A binder at this site faced a mixed chemical problem. The surface combined a stretch of beta strand, whose backbone offered hydrogen bonds, with leucines and phenylalanines set among many arginines and lysines. Those basic side chains have charged tips on long hydrocarbon stems, so either an acidic or a nonpolar partner could plausibly suit them.

The target was a DUF2924 domain-containing protein from Xanthomonadaceae, possibly one domain of a larger chain, and the binder was a nanobody. None of these binders was made or assayed, so all structures and binding effects here are predictions.

Target sequence: MRRLKPGTRLLRAWQGKTYTVTVADPGFVYEGKTYGSLSVIAREITGTPWSGPVFFGLKKVASAKAAT

Starting nanobody: DVQLVESGGGLVQPGGSLRLSCAASGRSISTYTMGWFRQAPGKEREFVVAINPVGVILDAVSLEGRFTISRDNAKNTVYLQINSLRPEDTAVYYCASRRSSTLYGVEDPSEYDYWGQGTLVTVSS

Predicted starting complex, target first:
């Protein structure tokens, strides 16, 4: 299982604004709050369900063509 | 194969800024994760920052956000903006590319397929 070092920053631009998440031990810090899941953070940012690991670049987007 | 050429290094004063460029050729880097590393005299190669194909950035904890990566896929080029330069930032800076689009493993030099020759940044002390 892959893990990021505590203190690591992930920066994602979305619709003209940049969002920063800091890896903590445990969880993730976003806007001064600790979350257990990157997916909850991604949903707060986009307003829609997302795989947090995909949104923050930790996991590949599964392409429909790559699935074949 | 991808060929990477860094430029923009030089001598700078503490507190100054410098922008490094990494021009890629041979293949488009649009699907690659790109990273910057540095190696100071007598030290191991150190991860600085990486950016994946969609623009998500992972930076090194120890560098306090002073290093900003960007990419310009139309120019097939990656940049490193270095701010608030300190004497300990003196190093040869390397650009590298990896085929994987994920940010897991980007801090490990062995995960990168292609490397540039490096460009020297010297910060006077």
């Amino acid at each position: 299982m892959r893990r990021l070092k505590p203190g690591t920053r992930l920066l994602r631009a979305w619709q003209g604004k940049t969002y920063t998440v800091t890896v903590a031990d445990p969880g993730f810090v976003y806007e001064g709050k600790t979350y257990g899941s990157l997916s909850v953070i991604a949903r707060e940012i986009t307003g829609t369900p997302w795989s947090g690991p995909v949104f923050f670049g930790l996991k590949k987007v599964a392409s429909a063509k790559a699935a074949t | 194969d991808v060929q990477l050429v860094e430029s923009g290094g030089g001598l700078v004063q503490p507190g100054g800024s410098l922008r490094l460029s990494c021009a890629a050729s041979g293949r488009s880097i649009s699907t690659y994760t790109m990273g910057w590393f540095r190696q100071a005299p007598g030290k191991e190669r150190e991860f600085v920052v990486a950016i994946n194909p969609v623009g998500v950035i992972l930076d090194a904890v120890s560098l306090e956000g002073r290093f900003t990566i960007s990419r310009d896929n139309a120019k097939n080029t990656v940049y490193l903006q270095i701010n608030s330069l300190r004497p300990e930032d003196t190093a040869v800076y390397y650009c590298a590319s990896r085929r994987s689009s994920t940010l897991y493993g980007v801090e490990d030099p062995s995960e990168y397929d292609y490397w540039g020759q490096g460009t020297l940044v010297t910060v006077s002390s």

Numbering runs sequentially along each chain, without an antibody scheme. Both chains had an L58, so watch which one is meant.

In the starting model, the nanobody's CDR2 lay along the target's strand. Binder I57 and D59 made backbone hydrogen bonds with target L11 and R9, respectively, with binder V56, L58 and V61 adding side-chain contacts. CDR3 residues T102, L103 and Y104 met the target loops spanning R2 to K5 and G57 to K60. Each variant was a single substitution in the best design so far and was compared with that design.

## Variant 1: E107W

E107W was predicted to strengthen binding. The CDR3 glutamate had only grazed target K5 and T8, whereas tryptophan settled against L4 and K5. Framework V61 also gained a backbone hydrogen bond with target G7 and a contact with R9. A broad ring covering a leucine and a lysine stem probably offered more than a loosely placed negative charge. W107 was carried forward.

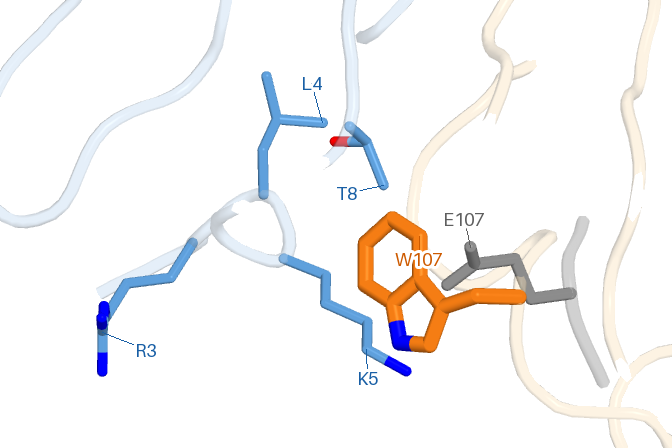
E107W, with the old side chain in gray, the new one in orange and target R3, L4, K5 and T8 in blue. These views use one predicted model apiece and draw its polar contacts as dashes; the text goes by what most predictions agree on, which may be fewer bonds.

## Variant 2: R98G

Predicted binding was stronger with R98G. Neither arginine nor glycine at this CDR3 position made a consistent contact with the target, so the contacts did not explain the gain. Removing a positive charge near a basic target, or freeing the loop, might have helped. G98 joined W107 in the best design so far.

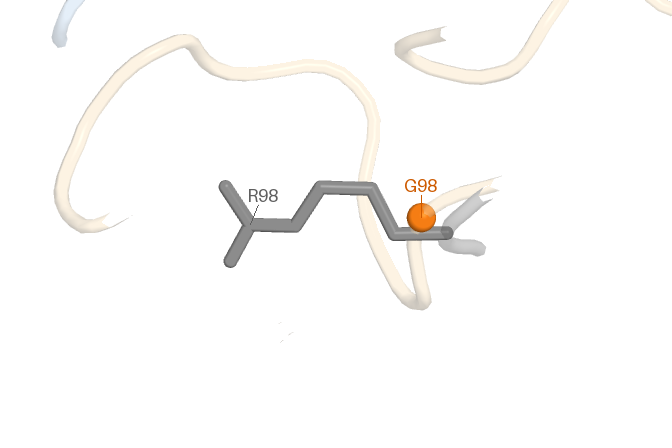
R98G, with no target residue near enough to be drawn.

## Variant 3: I57T

I57T made predicted binding much weaker. Threonine kept the CDR2 backbone hydrogen bond with target L11 but lost isoleucine's side-chain contact with it. In CDR3, T102 slipped off target K59 and L103 lost its packing against G57, although binder N52 gained a hydrogen bond to G57's backbone. The smaller, polar side chain seemed a poor partner for a leucine, and I57 stayed.

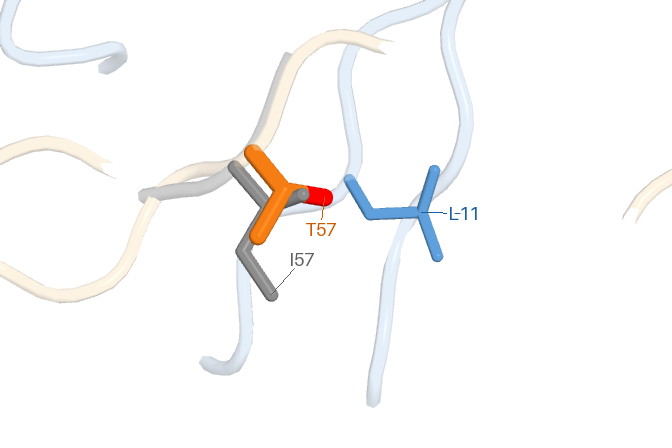
I57T beside target L11.

## Variant 4: L58Y

L58Y was predicted to weaken binding. The binder's CDR2 leucine had rested against target T8 and L10. Tyrosine kept L10, reached the target's L58 and hydrogen-bonded to the backbone of F56, but gave up T8. Binder V61 also left T8, and L103 lost both its backbone bond and its packing with target G57, which N52 and T102 now contacted. The larger ring apparently displaced its neighbors, and the leucine was retained.

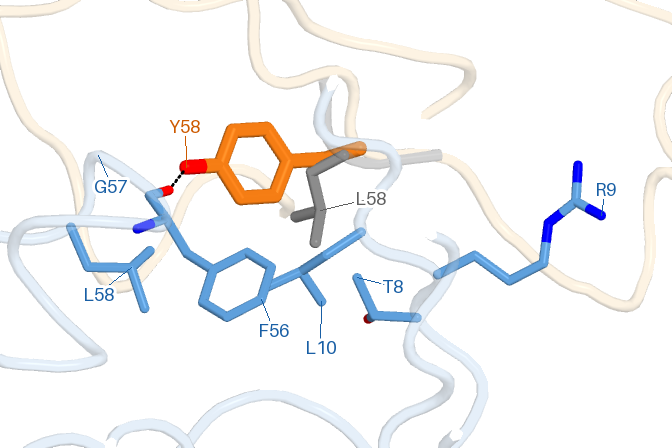
L58Y among target T8, L10, F56, G57 and L58.

## Variant 5: W107E

Restoring glutamate with W107E gave weaker predicted binding. Tryptophan's contacts with target L4 and K5 gave way to glancing ones with K5 and T8. The preference for the ring therefore held with G98 present, and W107 remained.

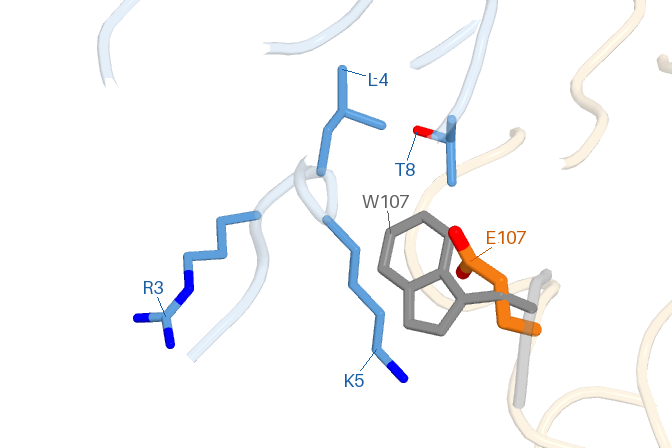
W107E near target R3, L4, K5 and T8.

## Variant 6: W107A

Predicted binding was also weaker with W107A. Alanine still touched target K5 but no longer reached L4. The rest of CDR3 rearranged: L103 lost its backbone bond to target G57, and T102 traded its packing against target L58 and K59 for a hydrogen bond to that leucine's backbone. Since alanine removed the acid too, tryptophan's advantage likely came from its own surface. W107 was kept.

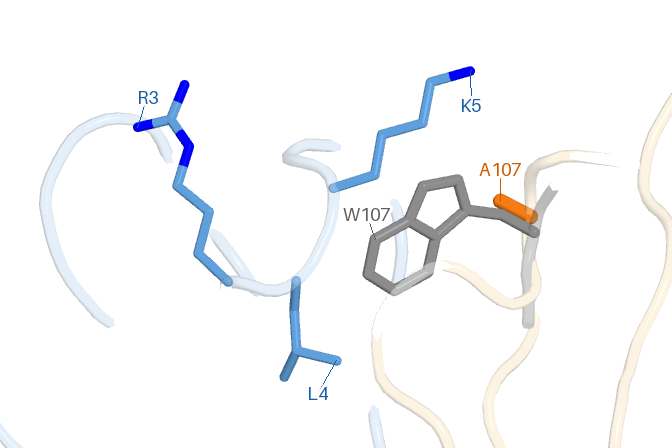
W107A next to target R3, L4 and K5.

## Variant 7: L58W

With L58W, predicted binding was weaker. Like tyrosine, tryptophan contacted target L10 and L58 in place of T8 and L10. Again binder V61 left T8, and L103 lost its backbone bond and packing with target G57. Two aromatics causing the same losses suggested limited room where CDR2 and CDR3 converged. The binder kept L58.

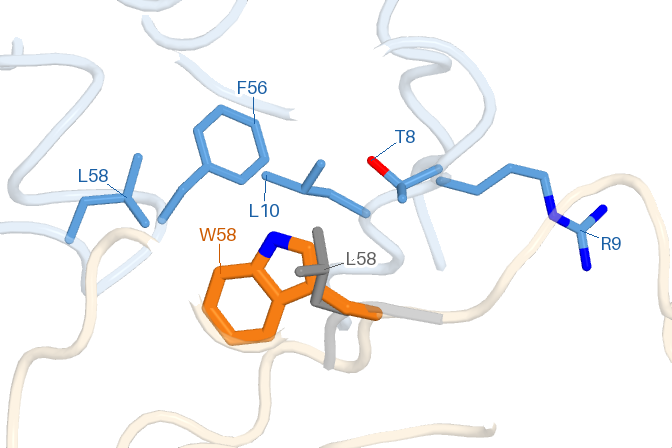
L58W with target T8, L10, F56 and L58.

## Variant 8: I57M

I57M was predicted to weaken binding. Methionine preserved both the backbone bond and the side-chain contact with target L11, and binder Y104 even gained a hydrogen bond to R2, so the contacts left the decline unexplained. Isoleucine's branched shape may have fitted better than a flexible chain. It was left in place.

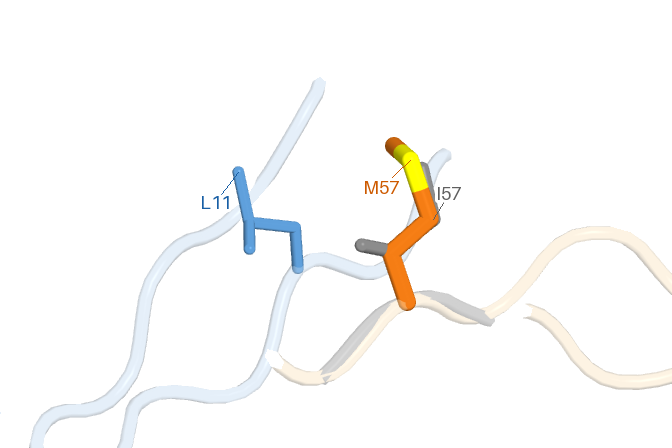
I57M against target L11.

## Variant 9: Y104L

Y104L left predicted binding about the same. In the best design so far, this CDR3 tyrosine leaned on target R2 alone, while leucine brushed R2, R3, L4 and L58 without settling against any. The aromatic ring thus appeared dispensable, but leucine offered no advantage and was not adopted.

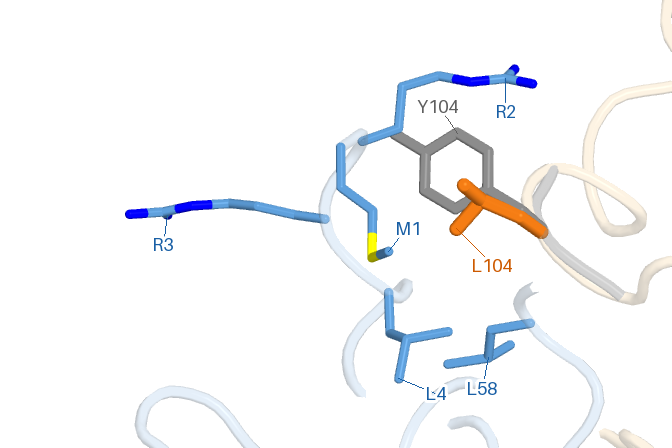
Y104L near target R2, R3, L4 and L58.

## Variant 10: D59Y

Predicted binding was far weaker after D59Y. Tyrosine retained the CDR2 backbone bond and packing with target R9 and added contact with L11, but it could not replace aspartate's salt bridge to R9. Binder I57 lost its packing against L11, and V61 lost its bond to G7 and its contact with T8, while W107 picked up R2. The missing charge pair and the added bulk could both have contributed. D59 stayed.

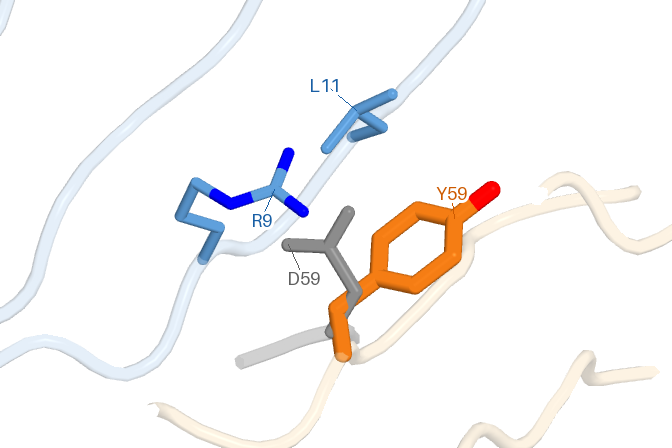
D59Y alongside target R9 and L11.

## Variant 11: E111H

E111H had no appreciable effect on predicted binding. Neither side chain at this CDR3 position held a persistent target contact in this comparison, which fitted the neutral result. The glutamate was retained.

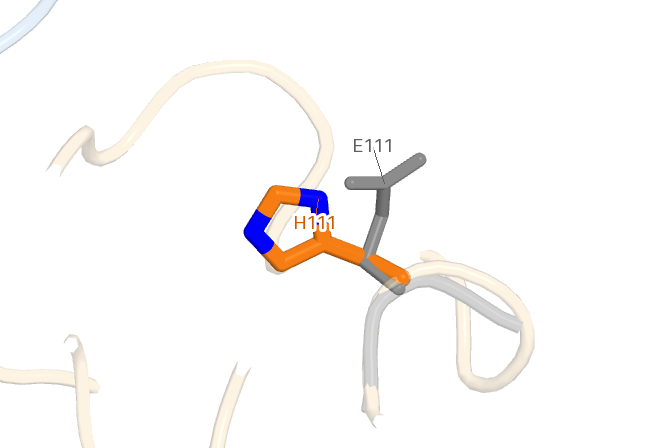
E111H, with no target residue close enough to appear.

## Variant 12: Y104M

Y104M was predicted to strengthen binding. Where tyrosine had engaged only target R2, methionine nestled against R2, L4 and L58. Its flexible, unbranched chain probably reached between the arginine stem and the two leucines better than a rigid ring or the shorter leucine could. The best design so far became E107W+R98G+Y104M.

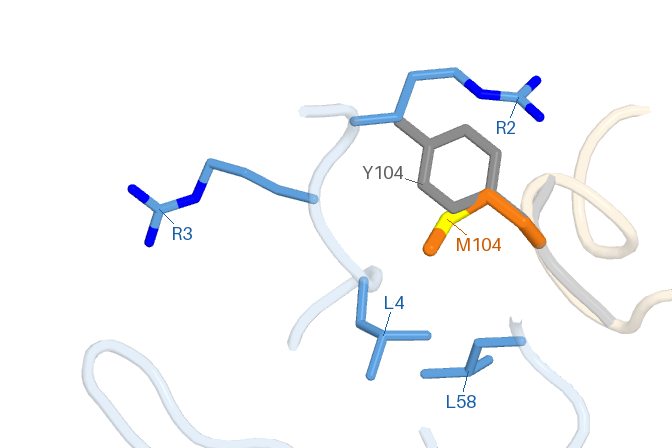
Y104M among target R2, R3, L4 and L58.

## Variant 13: V56I

Predicted binding was essentially unchanged by V56I. Both CDR2 side chains lay against target R12 and the helical residue F56, and binder T102 gained a contact with K60. The extra methylene seemed to be tolerated without finding a new partner, so V56 remained.

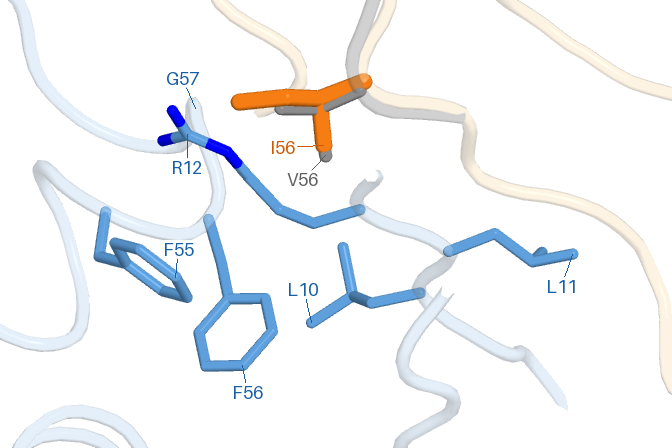
V56I near target L11, R12, F55 and F56.

## Variant 14: L103E

L103E was predicted to weaken binding sharply. The CDR3 leucine had lain against target G57 and shared a backbone hydrogen bond with it. Glutamate lost both and only skimmed target L58. Binder T102 came away from target L58 and K59, and V61 from T8, while N52 formed hydrogen bonds to the backbones of F56 and G57. Despite the nearby lysines, a charge seemed unable to hold the loop against this glycine. L103 was kept.

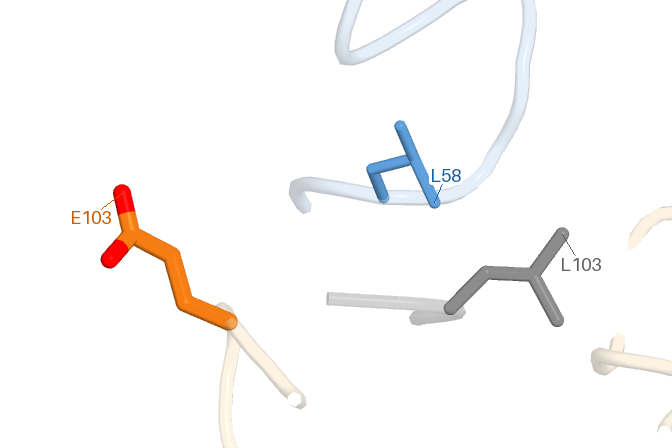
L103E near target L58, with the old binder superimposed on the new pose.

## Variant 15: T102I

T102I made little difference to predicted binding. Isoleucine kept threonine's contacts with target L58 and K59 and added K60, while binder M104 gained R3. The hydroxyl at this CDR3 position apparently mattered little, and the extra contacts brought no evident benefit. T102 stayed.

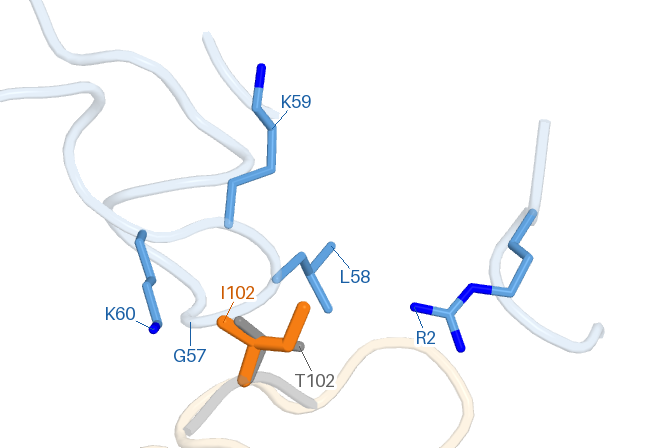
T102I beside target G57, L58, K59 and K60.

## Variant 16: M104T

Predicted binding was weaker with M104T. Threonine touched target R3 and hydrogen-bonded to the backbone of target L58, but gave up methionine's packing against R2, L4 and L58. It was probably too short and polar to cover that patch, and M104 was retained.

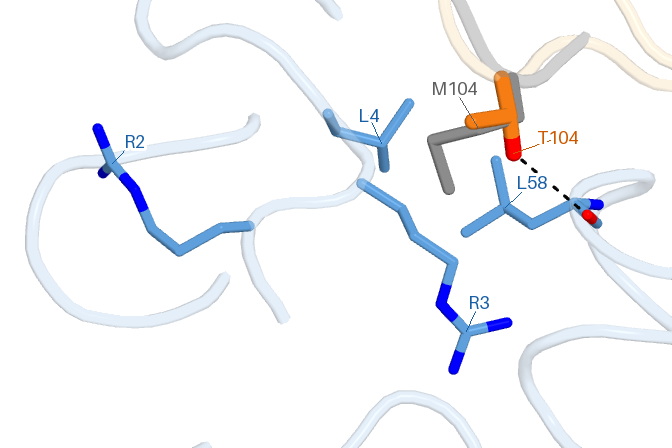
M104T with target R2, R3, L4 and L58.

## Variant 17: I57T

Made this time with M104 present, I57T gave weaker predicted binding. Once more the backbone bond to target L11 survived while the side-chain contact vanished. Binder V61 lost target T8 and W107 lost K5, although T102 gained K60. The penalty was smaller than before but pointed the same way, and I57 remained.

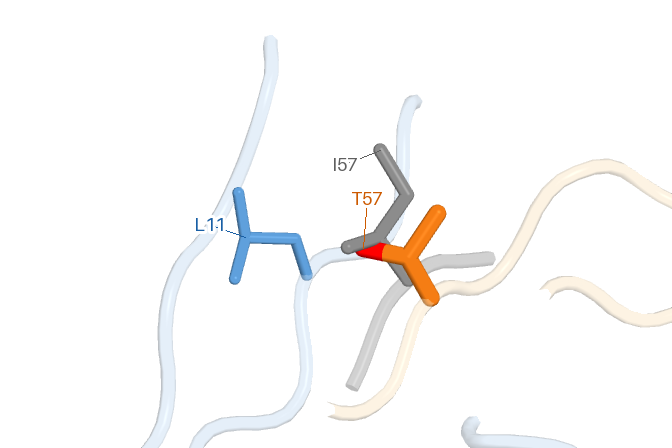
I57T next to target L11.

## Variant 18: I57Y

I57Y led to much weaker predicted binding. Tyrosine maintained the backbone bond and side-chain contact with target L11, yet binder V61 lost T8 and W107 lost K5, with T102 gaining K60. The same shifts had accompanied threonine, so they did not explain the size of the drop. Together with methionine, this suggested that shape mattered beyond merely touching L11. Isoleucine was kept.

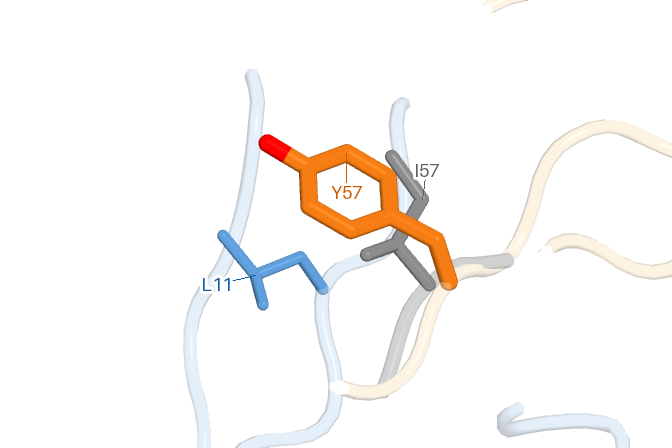
I57Y beside target L11.

## Variant 19: L103R

L103R was predicted to weaken binding. Arginine lay against target L58 but lost leucine's backbone bond and packing with G57, and it brought a positive charge close to K60. As with glutamate, binder T102 left target L58 and K59, V61 left T8, and N52 moved onto F56 and G57. Since both charges disrupted the same contacts, repulsion was unlikely to be the whole cause, and losing leucine's nonpolar fit probably mattered. L103 stayed.

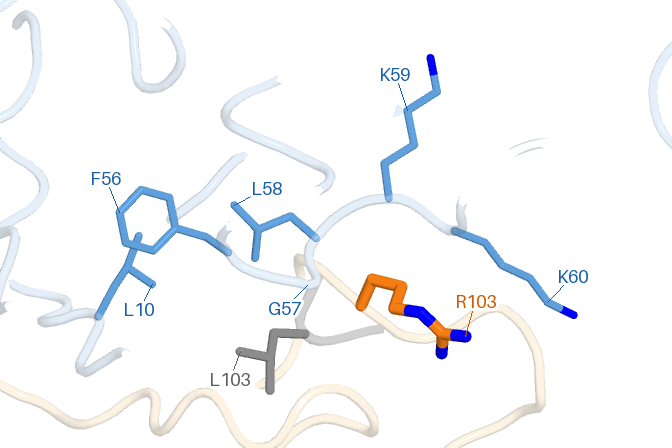
L103R among target L10, F56, G57, L58, K59 and K60.

## What the predictions favored

The best design overall was E107W+R98G+Y104M, with much stronger predicted binding than the starting nanobody and a confidently modelled interface.

Final nanobody: DVQLVESGGGLVQPGGSLRLSCAASGRSISTYTMGWFRQAPGKEREFVVAINPVGVILDAVSLEGRFTISRDNAKNTVYLQINSLRPEDTAVYYCASGRSSTLMGVWDPSEYDYWGQGTLVTVSS

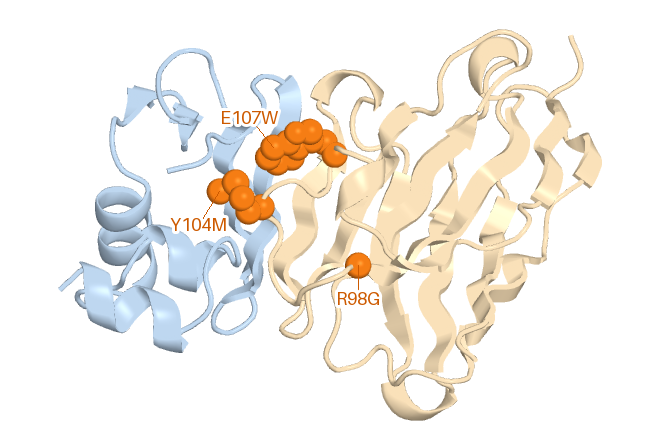
The final complex, with the target in pale blue, the binder in pale orange and the side chains changed from the start as orange spheres.

Along the target's strand, the predictions favored backbone pairing supported by closely fitted side chains: binder I57 against target L11, binder L58 against T8 and L10, and D59 in a salt bridge with R9. V61, never varied, bonded to target G7, and position 56 accepted valine or isoleucine against R12 and F56.

At the target's loops, they favored mostly nonpolar coverage from CDR3: L103 held against G57, a flexible M104 reaching R2, L4 and L58, and a broad W107 over L4 and K5. Position 102 accepted threonine or isoleucine. Glycine was preferred to arginine at binder position 98, for reasons the contacts did not reveal. Binder E111 formed a salt bridge with target R2 in the final model, though its earlier replacement had been neutral.

The binder changes to avoid, by these predictions, were aromatics at 57, 58 and 59, threonine or methionine at 57, either charge at 103, threonine at 104, and a small or acidic residue at 107. Although the site was rich in positive charge, an acid was favored only where it had a well-placed partner, and new contacts generally did not repay the loss of existing packing or backbone bonds.